Shaping a minibinder for an antitoxin domain

A valine on one of the target's helices offers a nonpolar surface, at a site that also includes lysine, arginines and polar loops. The target is an antitoxin Xre/MbcA/ParS-like toxin-binding domain-containing protein from Micrococcales. Every structure and binding change here is computed rather than measured.

Target sequence: MSMDAAIEAHARTTRLDDHEVARRLVNHLGATAVAVLAGSKDAKAPYRWMKATTPTASASERLRAAHRVWQMLADGENERTARAWFVGSNPVLGEQSPLLVLREGRCDEVLKAATAFLDGTWSA

Starting binder: DDDDDDDDDDKESTARLFKKLEKEAKQRIKESEEEAGEGSEEVKLEIRALKSLKRNLDEFLKKL

Predicted structure:
């Protein structure tokens, strides 16, 4: 994956409000997974974020990191691979699912793991 | 740790959330296995990822 794609994914996420980020993630990953990765205790929270409720700052950070990662993976591979990557064990993340590592607030680690995954697919 | 006595509903809510995700993962695996009879490698990859998620969720639930 090129640096340009990562820069573009970040820029696209920055332009979106929290409601649209939540809507897109629910469409991609399902509301339950989005609630988990955002640090929520309530499976219905993403539906409220989609409509009118502003997530907390920490939830917003996790949601935006997830959206950046999704954009990188979907652009670099495809949507099925992006979904599988979010839920599967990741060796860079200590064999934890990136979805659960996002819940812990370790957003930069997940972004680095996604970059490493894409570099391993395309690296020289 | 420091909120267990004050927020028992929160721990129960978190457990329900994780169990809900685990149940959804089980259902998706079942559906994917039915589609993978002559199966694409992409479907098999998703099944393996979902099984890994189940293991991660089970470990998380034990720690709650």
């Amino acid at each position: 994956m090129s640096m340009d794609a990562a820069i573009e994914a970040h820029a696209r996420t920055t332009r979106l409000d929290d409601h649209e980020v939540a809507r897109r993630l629910v469409n991609h990953l399902g509301a339950t997974a989005v609630a988990v990765l955002a640090g929520s205790k309530d499976a219905k929270a993403p539906y409220r974020w989609m409509k009118a409720t502003t997530p907390t700052a920490s939830a917003s950070e996790r949601l935006r990191a997830a959206h950046r990662v999704w954009q990188m993976l979907a652009d670099g591979e495809n949507e099925r691979t992006a979904r599988a990557w979010f839920v599967g064990s990741n060796p860079v993340l200590g064999e934890q699912s990136p979805l659960l590592v996002l819940r812990e607030g370790r957003c930069d680690e997940v972004l680095k793991a996604a970059t490493a995954f894409l570099d391993g697919t395309w690296s020289a | 740790d420091d909120d267990d006595d004050d927020d028992d509903d929160d721990k129960e809510s978190t457990a329900r959330l994780f169990k809900k995700l685990e149940k959804e993962a089980k259902q998706r695996i079942k559906e994917s296995e039915e589609e993978a009879g002559e199966g694409s490698e992409e479907v098999k990859l998703e099944i393996r990822a979902l099984k890994s998620l189940k293991r991660n969720l089970d470990e998380f639930l034990k720690k709650l």

That valine is V36. The 64-residue binder lays its first helix along target T32 to A43, and its second across target R80 to L100. Swaps always name binder residues. Each round starts from the working design, the best so far, and its swaps carry forward only if the prediction improves.

Is predicted binding impaired by T14W+L21S? Binder T14 grazes target K41 and R103, while L21 rests on target T32, A33 and V36. Yes, severely. The variant cannot be placed reliably, so its contacts are unknown. Losing leucine's nonpolar surface or adding tryptophan's bulk could be responsible.

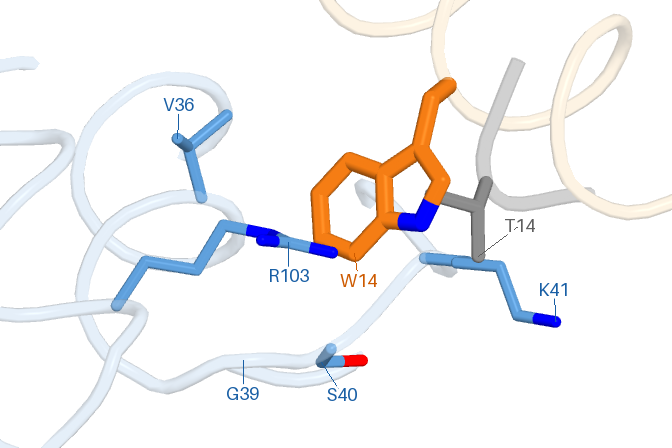
T14W is shown with the old side chain gray, the new one orange, and target residues including V36, K41 and R103 blue. Only one of the repeated predictions is pictured each time, with dashes for its possible hydrogen bonds; the description keeps to bonds found in a majority of the models.

Up, down or flat: where does L21V+E46V+L50M+L57V send predicted binding? L21 covers target T32, A33 and V36, E46 pairs with target R80, L50 grazes target V87, and L57 meets target L100. Far down. M50 settles against V87, but V21 keeps only T32, V46 cannot form the salt bridge, and V57 loses contact. Shorter reach and lost charge probably both matter.

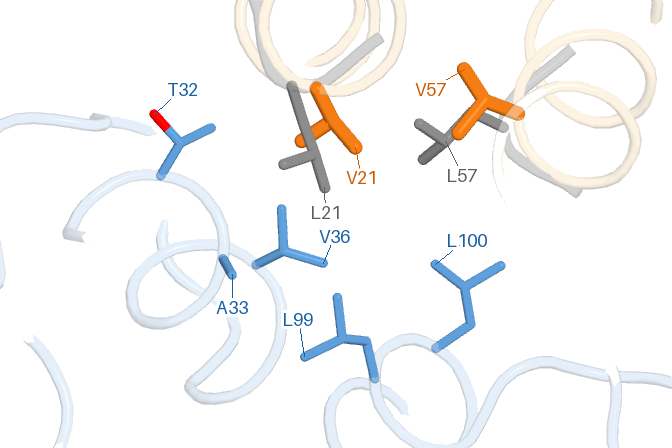
L21V and L57V appear with target T32, A33, V36 and L100.

Does F18L+L21M+E42L+L53T impair modelled binding? F18 touches target V36, L100 and R103, L21 the V36 patch, E42 target R80, and L53 target V87. Yes, greatly. M21 adds target L99, but L18 keeps only V36, and T53 trades packing for a hydrogen bond to V87's backbone. Binder N56 and L57 also leave L100, so uncovering that leucine may be costly.

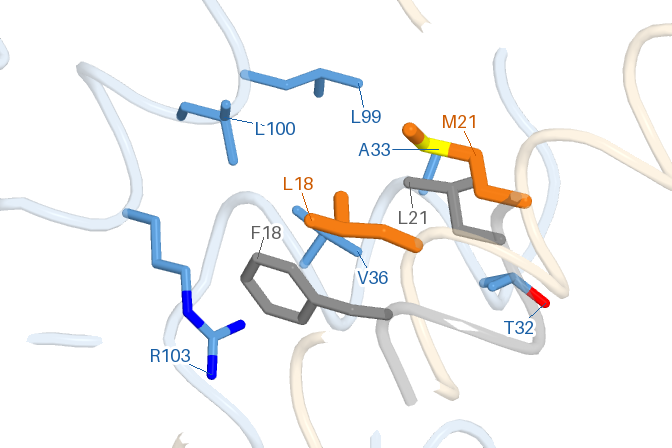
L21M and F18L appear with target V36, L99, L100 and R103.

Is L17G+V43I predicted to outperform the working design? L17 nestles among target A35, V36, K41 and A43, and binder V43 brushes target R80. No, it falls far short. I43 leans on R80, but G17 only skims target T32 and V36. Glycine removes the side chain and tends to loosen helices, either of which could hurt.

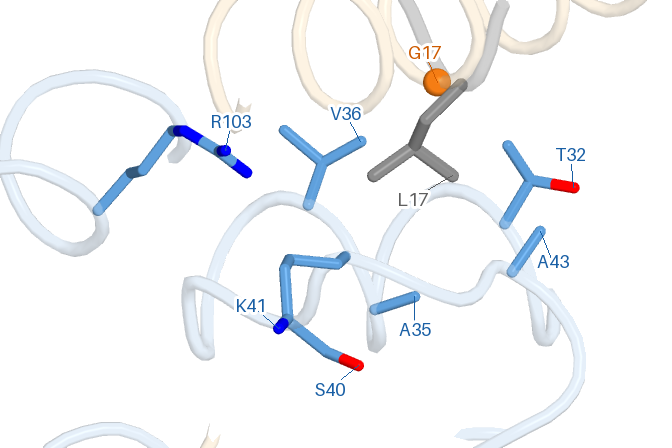
L17G appears with target A35, V36, K41 and A43.

Is computed binding impaired by E42G+N56I? E42 lies against target R80, while N56 touches target Q96 and L100 and hydrogen-bonds to the backbone of target S97. No, it is about the same. G42 hardly reaches R80, and I56 loses the hydrogen bond but contacts target S89, Q96 and S97. The new packing may offset the losses.

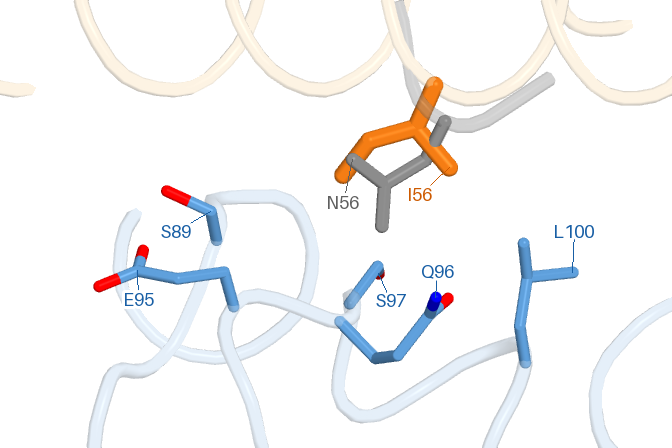
N56I appears with target S89, Q96, S97 and L100.

Does predicted binding go up, go down or stay flat with L17N+L53F? L17 sits among target A35, V36, K41 and A43, and L53 on target V87. Sharply down. F53 adds target S97, L99 and L100, while N17 hydrogen-bonds to K41's backbone but gives up A35 and V36. That lost nonpolar contact plausibly outweighs the gains.

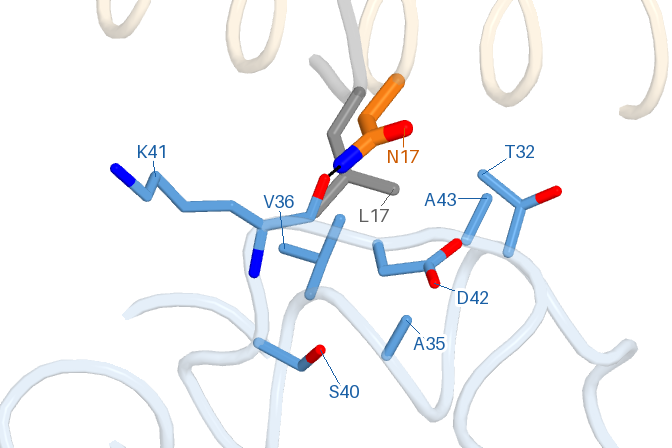
L17N appears with target A35, V36, K41 and A43.

Does D2E+A25V+E34A+N56Q impair predicted binding? Of the old residues, only N56 steadily touches the target, at Q96, L100 and the S97 backbone. No, it improves binding, and this becomes the working design. Q56 keeps those contacts and also packs against S97, binder S52 now hydrogen-bonds to target S89, and binder L53 reaches L100 as L57 slips away. The longer amide may suit this loop, though the other swaps could contribute.

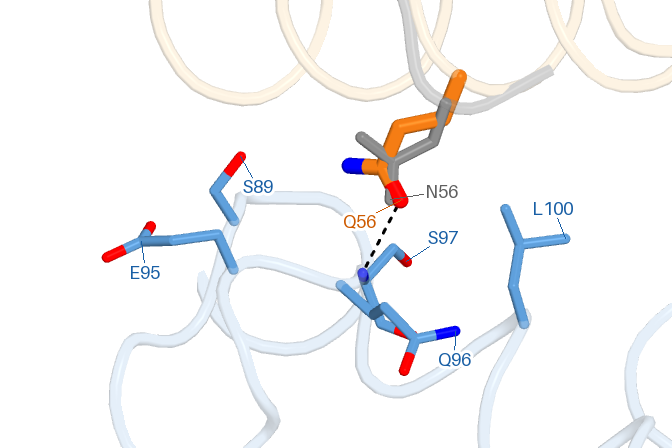
N56Q appears with target S89, Q96, S97 and L100.

Is E24W+A49V expected to outperform this working design? E24 hydrogen-bonds to target T32, and A49 sits against target A84. No, it does far worse. V49 adds target V87, but W24 finds no steady partner. The lost hydrogen bond may matter, and branched valine may fit poorly so close to the target's helix.

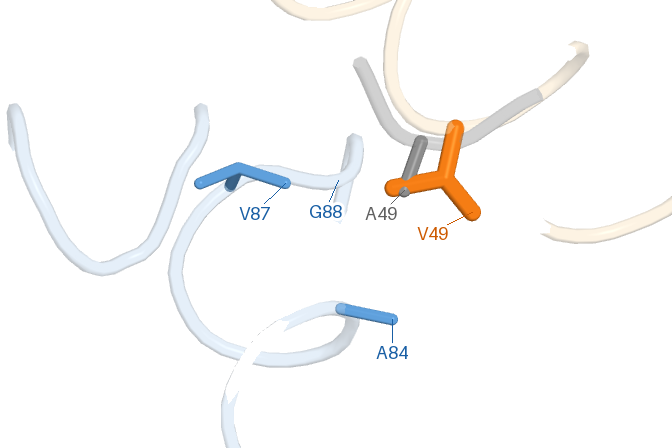
A49V appears with target A84, V87 and G88.

Is modelled binding impaired by E42S+E46S+L50R+L57Q? E42 now hydrogen-bonds to target N78, E46 pairs with target R80, and L50 and L57 graze target V87 and L100. Yes, heavily. S42 touches R80, but the hydrogen bond and salt bridge vanish, while R50 and Q57 remain marginal contacts. Removing acids near an arginine probably hurts, as may losing leucines that could brace the binder's fold.

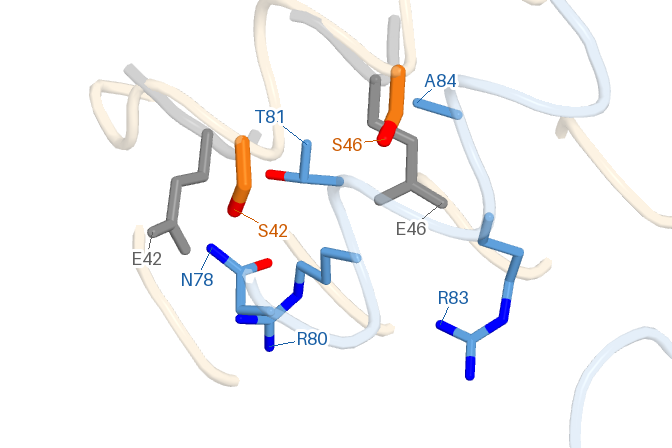
E42S and E46S appear with target N78, R80 and A84.

Up, down or flat: what is predicted for L17H+L21I+E42K+A49Y? The leucines flank target V36, E42 bonds to target N78, and A49 meets target A84. Far down. No dependable binding arrangement emerges, so contacts cannot explain the drop.

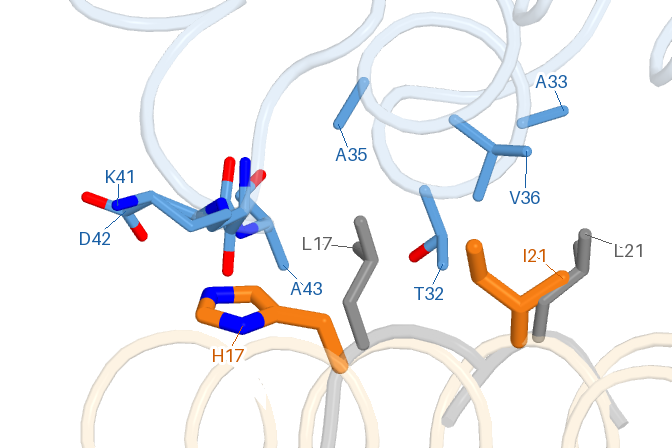
L17H and L21I, laid onto the earlier design's pose, appear with target T32, V36 and K41.

Does K20F+L21A impair computed binding? K20 touches target T32 and A43, and L21 covers target T32, A33 and V36. Yes, it does. F20 keeps lysine's partners, but A21 only brushes T32 and V36, suggesting that alanine is too short for this patch.

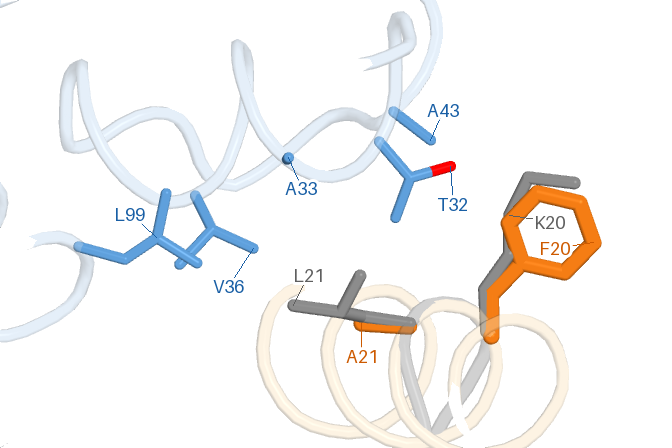
L21A and K20F appear with target T32, A33, V36 and A43.

Is E24S+R28W+V43F+L45R predicted to beat the working design? E24 bonds to target T32, R28 has no steady partner, and V43 and L45 skim target R80 and A84. No, it underperforms. W28 meets target R83 and F43 meets R80, but S24 and R45 make no lasting contact. Binder K20 also leaves T32, so a looser hold there may be responsible.

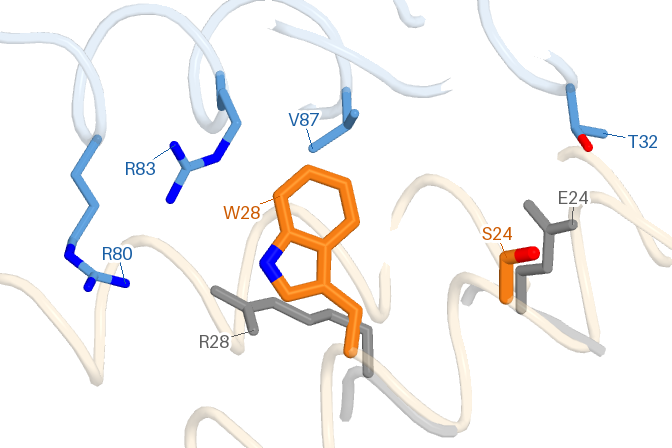
R28W and E24S appear with target T32, R80 and R83.

Is predicted binding impaired by L21V+L53Q? L21 covers target T32, A33 and V36, and L53 spans target V87 and L100. Yes, greatly. V21 retains only T32, and Q53 only V87. Both helices lose nonpolar contact, which may explain a larger drop than with K20F+L21A.

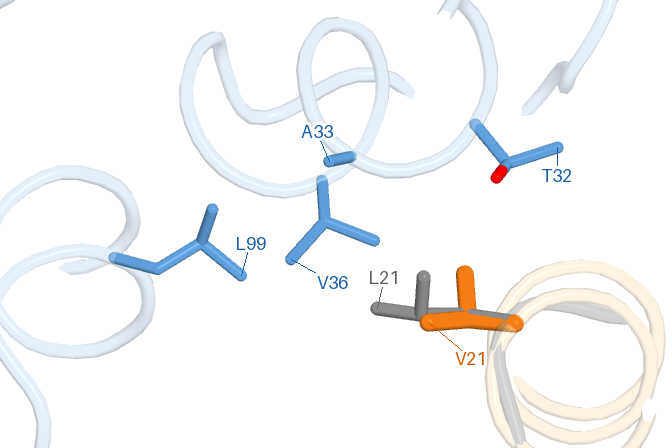
L21V appears with target T32, A33 and V36.

Up, down or flat: how does D6M+L53F affect modelled binding? D6 has no steady partner, and L53 rests on target V87 and L100. Up, and both swaps join the working design. M6 stays off the target, while F53 adds target S97 and L99. The broader ring is a plausible reason, though it is not tested alone. Its success here points to L17N as the liability in L17N+L53F.

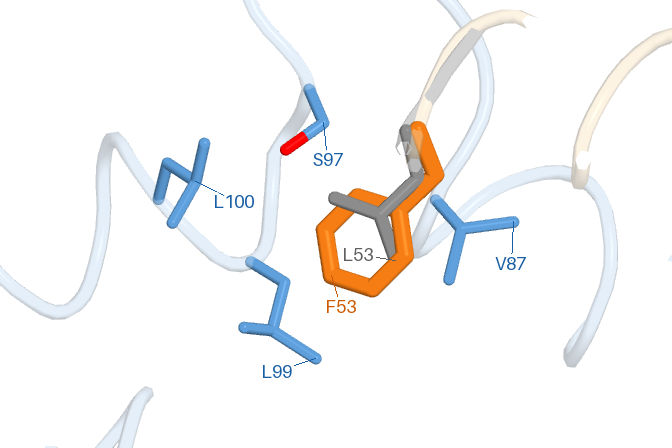
L53F appears with target V87, S97, L99 and L100.

Does L17E+L21F+E42L+F53I impair predicted binding? The leucines flank target V36, E42 now forms a salt bridge with target R80, and F53 covers target V87, S97, L99 and L100. Yes, severely. The variant's placement is too uncertain to give contacts. Putting a charge against the nonpolar patch is one possible cause.

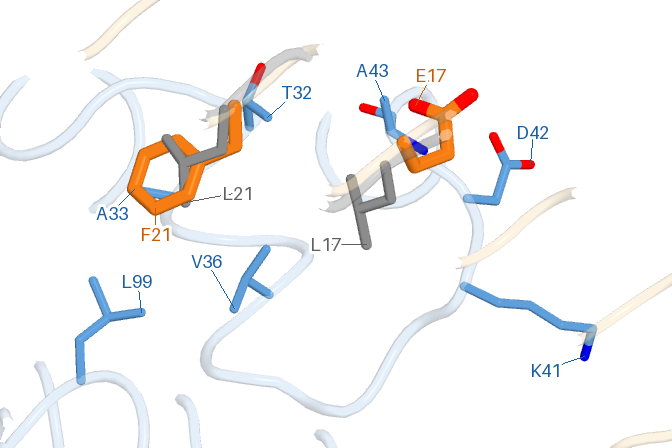
L17E and L21F, laid onto the earlier design's pose, appear with target T32, V36 and K41.

Is E2D+F18M+F53L+E59Q expected to outperform the working design? E2 and E59 lack steady partners, F18 touches target V36, L100 and R103, and F53 touches target V87, S97, L99 and L100. No, it is on par. M18 gives up L100 and L53 gives up S97, while binder S52 regains a bond to the backbone of target S89. Sizeable nonpolar side chains apparently serve here even without rings.

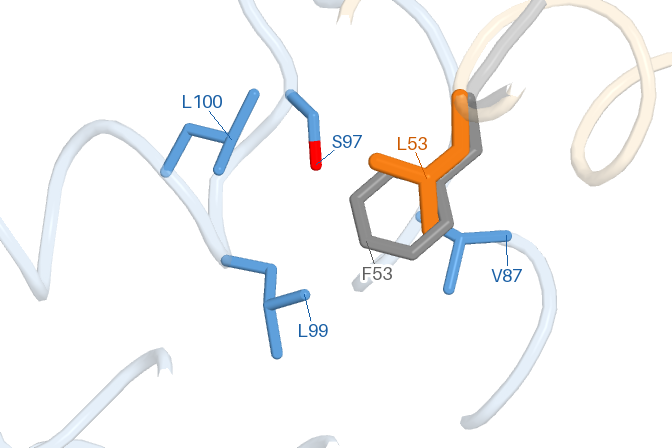
F53L appears with target V87, S97, L99 and L100.

Is computed binding impaired by L17M+E42Y+E46D+F53V? L17 lies between target V36 and A43, both glutamates pair with target R80, and F53 covers the surface from target V87 to L100. Yes, heavily. M17 spreads to target S40 and D42, but both salt bridges disappear, and V53 touches only target G88, S89 and S97. Aspartate and valine may be too short for their roles.

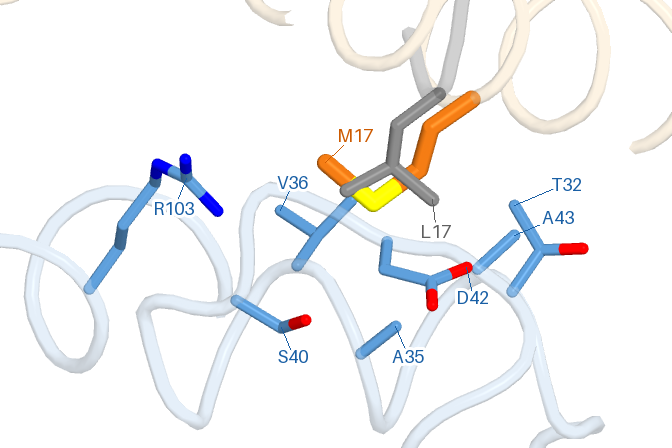
L17M appears with target V36, S40, D42 and A43.

Up, down or flat: where does F18S+E24Q+V43L+Q56M take predicted binding? F18 touches target V36, L100 and R103, E24 bonds to target T32, V43 grazes target R80, and Q56 bonds to the backbone of target S97. Far down. Q24 and L43 preserve their contacts, M56 packs without the hydrogen bond, and S18 loses the target. Since E42G+N56I tolerates losing that bond, F18S is the likelier cause.

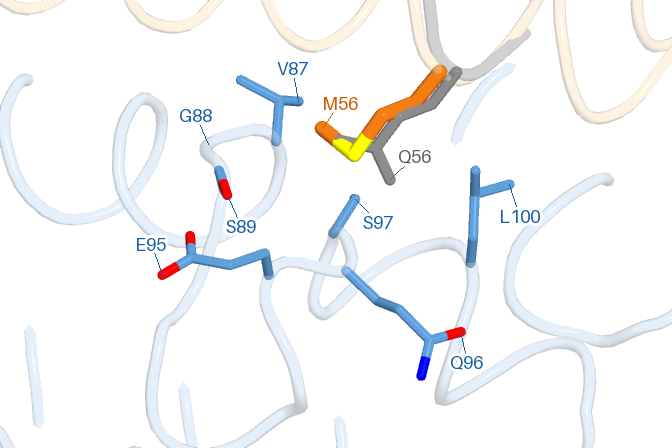
Q56M appears with target Q96, S97 and L100.

The best design overall carries D2E+D6M+A25V+E34A+L53F+N56Q. It is predicted to bind better than the start, with a confidently modelled interface.

Final sequence: DEDDDMDDDDKESTARLFKKLEKEVKQRIKESEAEAGEGSEEVKLEIRALKSFKRQLDEFLKKL

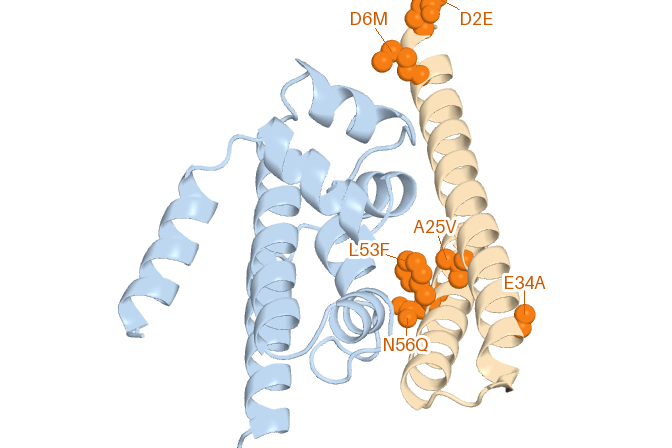
The final complex shows the target pale blue, the binder pale orange, and side chains changed from the start as orange spheres.

The predictions favor a nonpolar core: leucines at binder positions 17 and 21 around target V36, phenylalanine or methionine at 18, and phenylalanine, or possibly leucine, at 53 over target V87, L99 and L100. Around it they favor polar partners, with binder E46 paired with target R80, E24 bonded to target T32, and S52 and Q56 bonded to target S89 and S97. A small alanine at 49 appears to suit target A84, while positions 42 and 56 tolerate some change.

They disfavor small or polar side chains at 17, 18, 21 and 53, and losing the glutamate at 46, even when contacts appear elsewhere. Because every round combines swaps, these preferences for individual positions remain inferences.